Side-chain swaps in a minibinder against Dekkera bruxellensis gluconokinase

The target was gluconokinase from Dekkera bruxellensis.

Target sequence: MTPSDHLIFIGGPSGTGKTTIATLLAQRLNGHYIEGDEYHPKANIDKMANGIPLTDEDRWPWLKKAQSDMKFETDERYIIVSCSLLKKKYRDFIREQNRESPISVKMFMLYDDFDQIYMRMTNRKGHYMKAGMLKSQFADLELPKDDEASVGVFKVYCKNKDPSKIEAEIVHAL

Starting binder sequence: SNERRIIAQIIFVYALEYASDLEGEKKVDEMMEIMSEAGLNPSREDVKKLLKINEEIYERASQ

A model of the two together, with the target as the first chain:
Amino acid sequence: MTPSDHLIFIGGPSGTGKTTIATLLAQRLNGHYIEGDEYHPKANIDKMANGIPLTDEDRWPWLKKAQSDMKFETDERYIIVSCSLLKKKYRDFIREQNRESPISVKMFMLYDDFDQIYMRMTNRKGHYMKAGMLKSQFADLELPKDDEASVGVFKVYCKNKDPSKIEAEIVHAL
Amino acid sequence: SNERRIIAQIIFVYALEYASDLEGEKKVDEMMEIMSEAGLNPSREDVKKLLKINEEIYERASQ
């Protein structure tokens, strides 16, 4: 069937380091990395919702990237995905869609205190997360409990931890 | 391929997130639009089946 037999999601609110952790994991595991947020058409949806027409520049790079990634074949054993998956029902849906597949699914939900993320976001150049958007993500966030841990969905507290320590905790739980 | 399948699942979840305040056929319409713009071109029937699965999972978890 397929050479990949491990699917690992790195989730959590913006500003928790999902991309950094997922990239480190993919490097360590010699895995294939998928940046899930590249498939979120938020900017295009916002422009349409506000009556602003999409230009070819808005659609073409986003659509071209999605088409390119969908045509790519990979033979890595690990697929690592960064994707927020803030609510349990989204995590449950993904797990259900893979129930009949031999692929092993695990999810690691990164989290931190609101103030810690807000401070990091205000210090990063080129990031546009506003306090209202961060509050909305925290209101949506449903951290996994013991029932989800029993099926491979874990929470990882990021406060005062370097990315290497967070990665090590995830690797230990694989 | 697993990559193609997984990307489709990610797009569906984002569509669910965006359409979370909609119900019924209006929700299906919005999800069809989002997924088609992302390049998936799902049938309306496929979207309805996936939504039914998602609702059944949520109902079981809520009991």

All structures and binding outcomes described here were computed, and none was measured.

Round 1 made E3S+I6L in binder helix 1. E3 hydrogen-bonded to target H32 and lay against F72, near the like-charged D69, while binder I6 touched target L7 and I79. The variant was predicted to match the running best, the starting design. S3 bonded to the target backbone at M70 and F72, and L6 kept only target L7, so gains and losses may have cancelled.

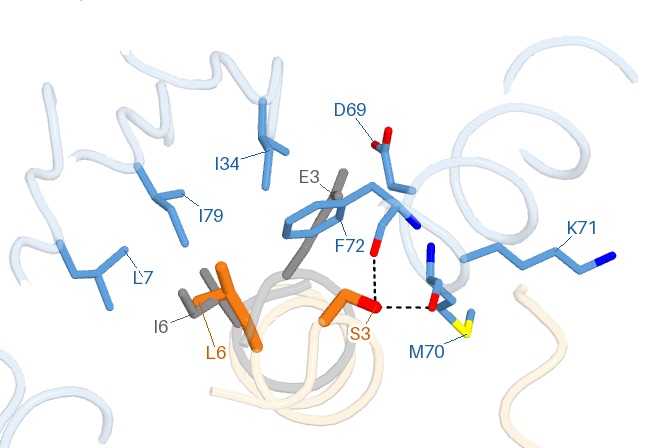
E3S+I6L near target L7, M70, F72 and I79, with old side chains gray, new ones orange and target residues blue. The close-ups each come from a single predicted structure, whose polar contacts are dashed; the discussion ignores those that don't recur across predictions.

Round 2 tried R5M+I11R in helix 1, where R5 hydrogen-bonded to target N98 and I11 rested on target Y39. The modelled interaction suffered. The binder shifted, with M5 meeting target P61, Q67 and M70 and R11 staying on target Y39. The lost hydrogen bond or the relocated charge could have been responsible.

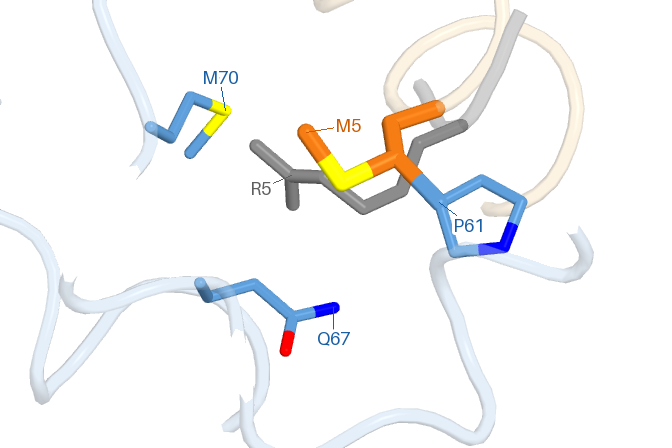
R5M with target P61, Q67 and M70, the old binder overlaid on the new pose.

Round 3 introduced I10A at a helix 1 residue that touched target V81. The swap was expected to leave the binder far less able to bind. No reliable pose emerged, suggesting that this arrangement of the helix depended on the nonpolar bulk of isoleucine.

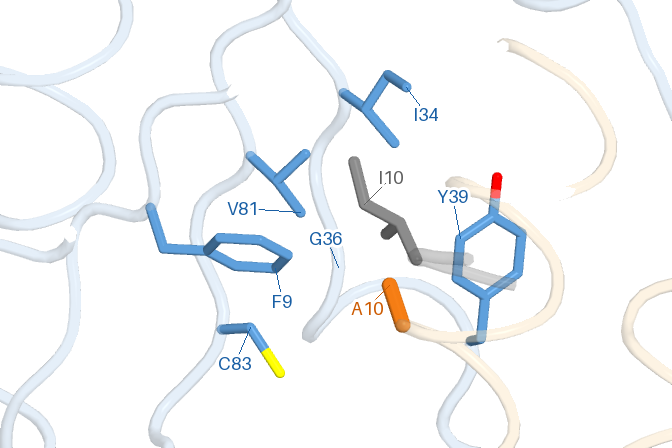
I10A among target F9, Y39, V81 and C83.

Round 4 combined E17R+E37D. E17, in helix 1, lay against target Y90, and E37, in helix 2, grazed target R59 and W62. Recognition of the target was predicted to deteriorate. R17 still met target Y90, and D37 brushed target M48. The charge reversal may have mattered, but the contacts offered no clear explanation.

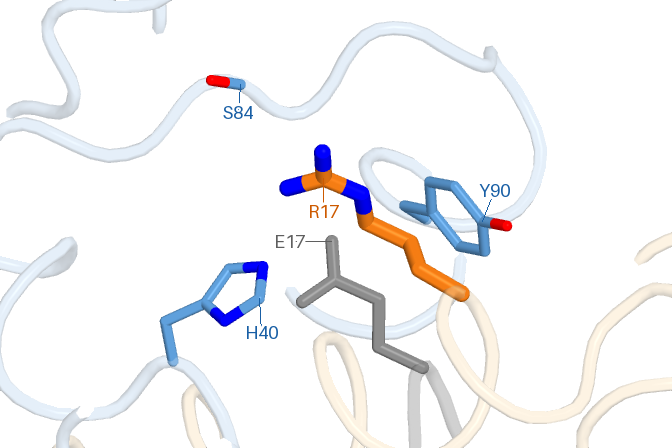
E17R beside target H40, S84 and Y90.

Round 5 made N2Q at the start of helix 1, where N2 touched target I103. It yielded a binder predicted to grip just as firmly as the running best. Q2 hydrogen-bonded to the backbone of target S4, apparently trading one peripheral contact for another.

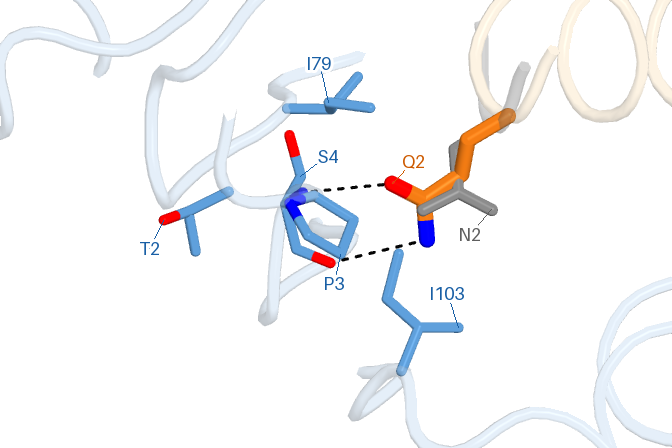
N2Q near target S4, I79 and I103.

Round 6 placed E33K in helix 2, at a residue with no lasting target contact. The prediction: no change in binding. K33 found no steady partner either, which probably made the charge reversal harmless.

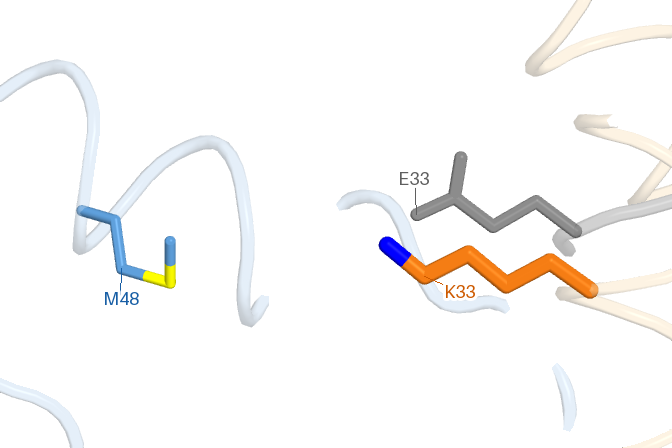
E33K shown with target M48.

Round 7 tested V13A+R44K. V13, in helix 1, nestled against target Y90, F93 and I94, whereas R44, in helix 3, had no consistent partner. The running best was predicted to be much the better binder. The variant could not be placed with confidence. Loss of valine's hydrophobic packing seemed the likelier cause, although neither swap was tested alone.

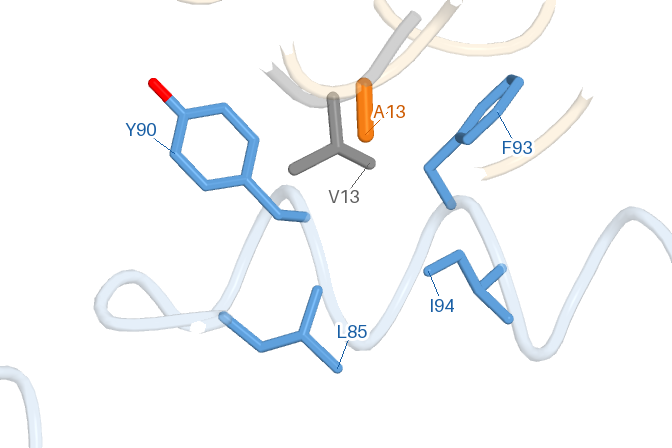
V13A among target L85, Y90, F93 and I94.

Round 8 introduced N54F in helix 3, where N54 only skimmed target K89 and F93. The computed interaction benefited, and the variant became the running best. F54 packed against target K89, Y90 and F93, while binder L50 lost its contact with that F93. The phenyl ring probably covered the two aromatics and the lysine's aliphatic stem better than a small polar amide could.

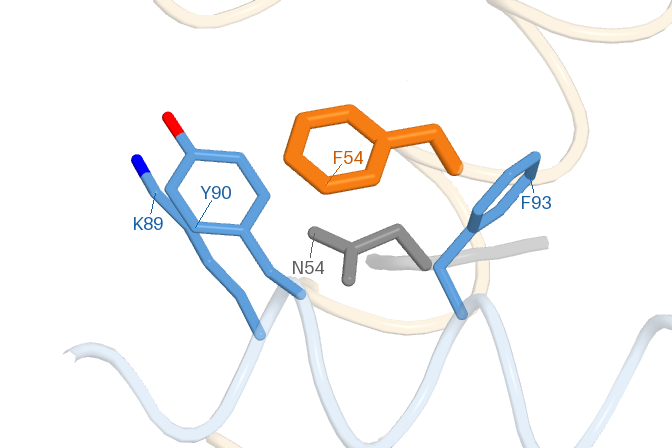
N54F with target K89, Y90 and F93.

Round 9 tried E3Y in helix 1. In the running best, E3 hydrogen-bonded to target H32 and touched target I34. The swap was expected to leave the binder just as able to bind. Y3 spread over target H32, I34, D69, F72 and T74, but the extra packing may only have offset the lost hydrogen bond.

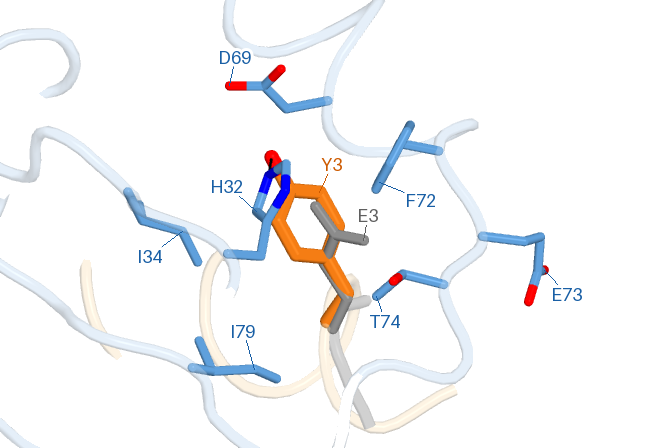
E3Y near target H32, I34, D69, F72 and T74.

Round 10 paired L16F+D21W. L16, in helix 1, leaned on target Y90, and the loop residue D21 made no stable target contact. Predicted recognition deteriorated. F16 scarcely reached target K89 and Y90, W21 found no partner, and binder V13 lost target I94. The larger ring may have fitted poorly at position 16, though an effect of the loop swap could not be excluded.

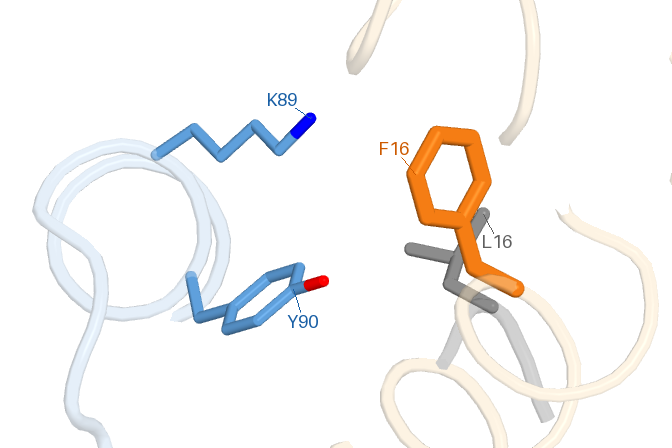
L16F beside target K89 and Y90.

Round 11 made I57M in helix 3, where I57 lay against target D92, F93 and E96. The resulting binder gripped as firmly as the running best in the prediction. M57 kept the same partners, suggesting that either medium-sized nonpolar side chain served.

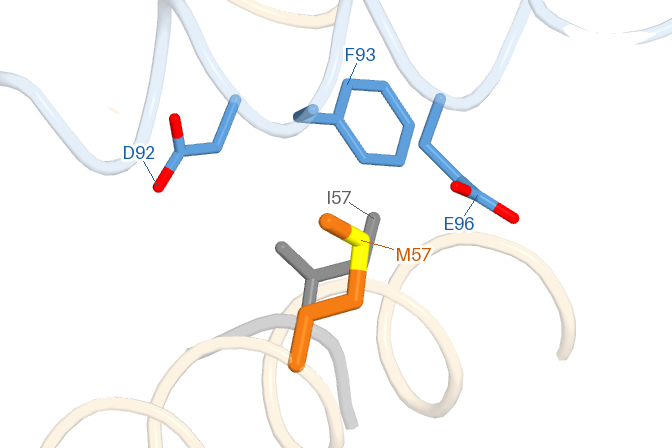
I57M with target D92, F93 and E96.

Round 12 tested I7R+Y14H in helix 1. I7 touched target I34, D69 and M70, while Y14 bonded to the backbone of target G36 and packed against target Y39, H40, P41 and C83. The computed result: a better binder, which became the running best. In a shifted pose, R7 hydrogen-bonded to target Y39, and H14 kept the G36 bond and Y39 contact. The backbone of binder L40 also gained a bond to target R59. A long hydrogen-bond donor and a smaller ring may have reseated the helix, but neither could be credited separately.

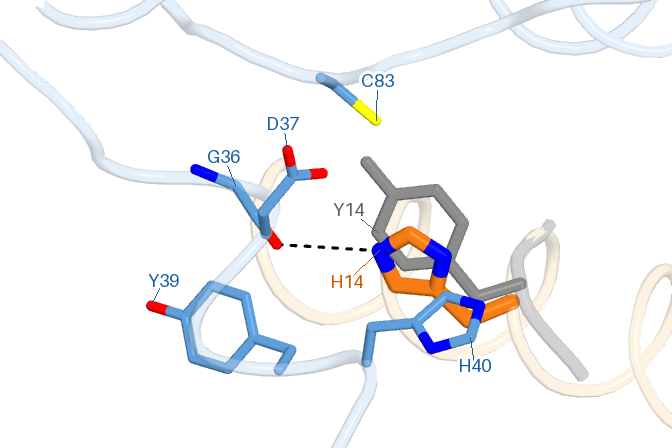
Y14H with target G36, D37, Y39, H40 and C83, the old binder overlaid on the new pose.

Round 13 combined I6D+E37D. I6, in helix 1, sat against target L7 and I79, and E37, in helix 2, now grazed target K42. The running best was expected to bind far better than this variant. The pose moved, D6 hardly reached target L7, I79 and N98, and D37 had no steady contact. A carboxylate facing a hydrophobic patch was the likely problem, although E37D, also present in round 4, may have contributed.

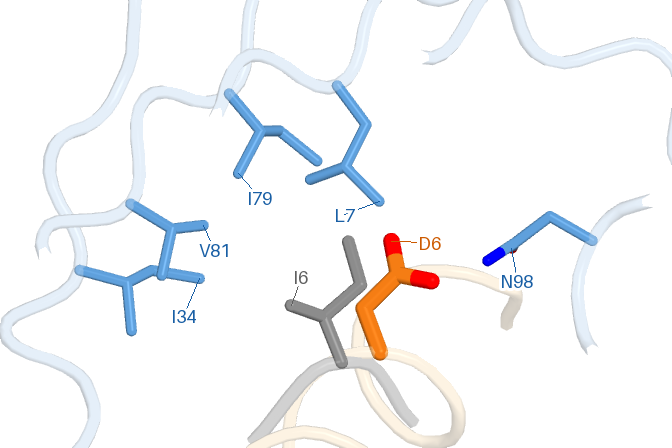
I6D among target L7, I34, I79, V81 and N98.

Round 14 applied I10A to the running best, in which this helix 1 isoleucine touched target G36 and C83. The modelled interaction benefited, and the swap was carried forward. A10 only brushed target F9, G36, V81, C83 and I94, but the pose shifted, and binder H14 and E17 gained bonds to the target backbone at Y39 and L86, respectively. Bulk that seemed necessary in round 3 may have become an obstacle once the intervening swaps had repositioned the helix.

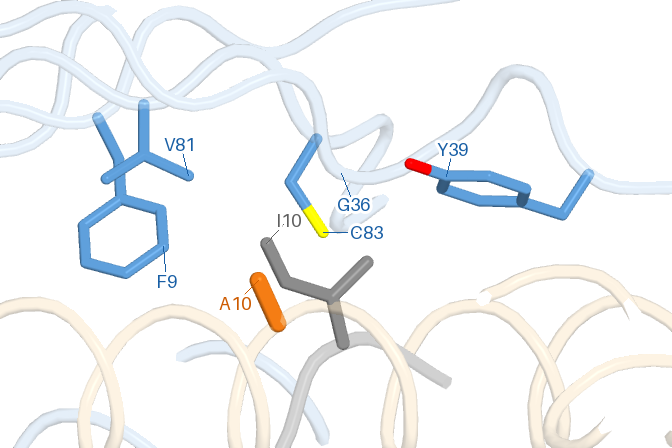
I10A with target F9, G36, Y39, V81 and C83.

Round 15 tried N2L in helix 1, where N2 now hydrogen-bonded to target D5. The variant was predicted to be just as able to bind. L2 touched target M70, K71, F72 and I103 instead. As with glutamine, this end of the helix seemed to change partners at little cost or benefit.

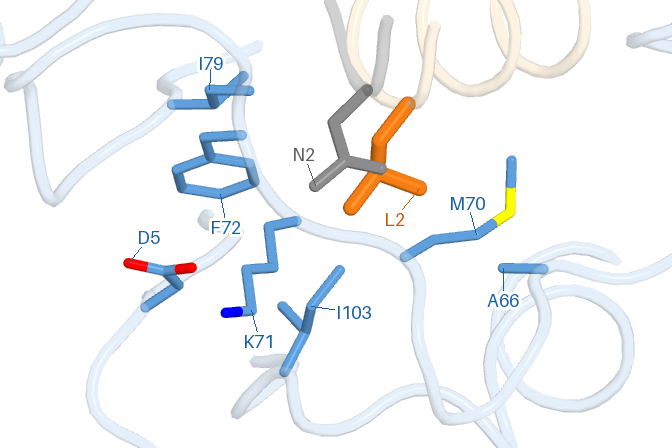
N2L near target D5, M70, K71, F72 and I103.

Round 16 introduced E3K in helix 1, where E3 rested on target H32. Recognition was expected to continue unaltered. K3 kept that contact and formed a salt bridge with target E76 in a shifted pose. Ion pairs at an interface edge compete with water, which may explain the lack of gain.

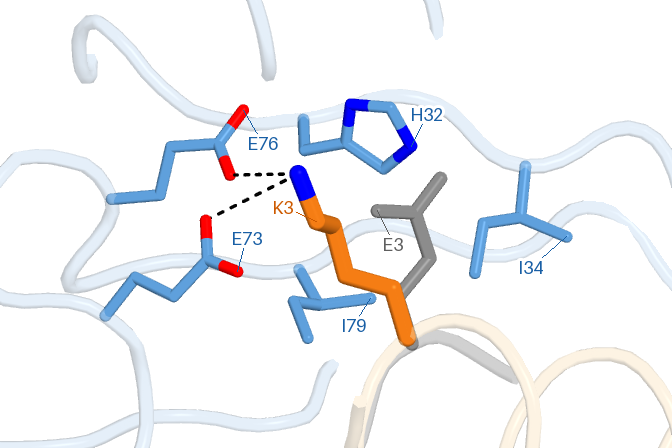
E3K beside target H32, E73 and E76.

Round 17 made P42L+I57Y. The loop residue P42 lightly touched target R59, and I57, in helix 3, lay on target F93 and E96. The pair yielded a binder predicted to grip far less firmly than the running best. L42 packed against target R59, but the pose shifted, Y57 had no lasting contact, and binder R7 lost its bond to target Y39. Tyrosine may have been too bulky, or removing proline may have loosened the loop.

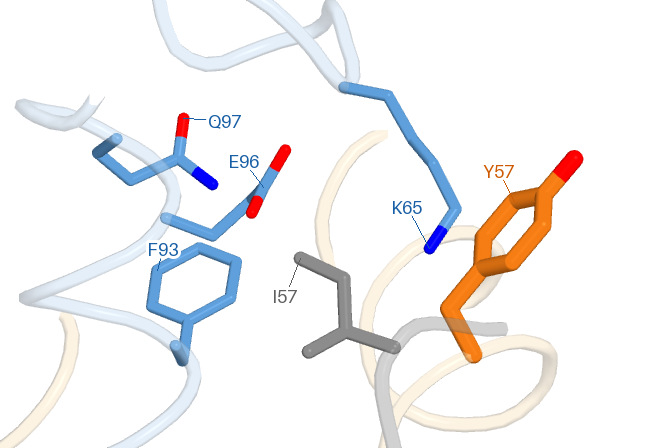
I57Y with target K65, F93, E96 and Q97.

The best design overall came from round 14 and carried I7R+I10A+Y14H+N54F. It was predicted to bind far better than the starting design, with a confidently modelled interface.

Final binder sequence: SNERRIRAQAIFVHALEYASDLEGEKKVDEMMEIMSEAGLNPSREDVKKLLKIFEEIYERASQ

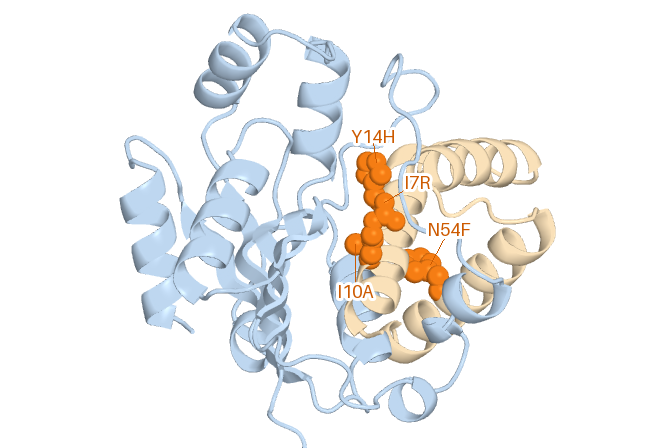
The whole final complex, with the target pale blue, the binder pale orange and side chains that differ from the start as orange spheres.

Overall, the predictions favored nonpolar cover for the target patch around Y90 and F93, supplied by binder V13 and L16, an aromatic F54, and isoleucine or methionine at 57. They also favored an aliphatic residue at binder position 6, facing target L7 and I79. Around target Y39 they preferred the hydrogen-bonding binder pair R7 and H14. Alanine at position 10 helped in a design already carrying that pair and F54, but was strongly disfavored in the starting design.

Binder positions 2, 3 and 33 tolerated the swaps tried without predicted gain. The changes to avoid, each seen only alongside a second swap, were an acid at 6, a smaller side chain at 13, aromatic rings at 16 or 57, and the combinations R5M+I11R and E17R+E37D.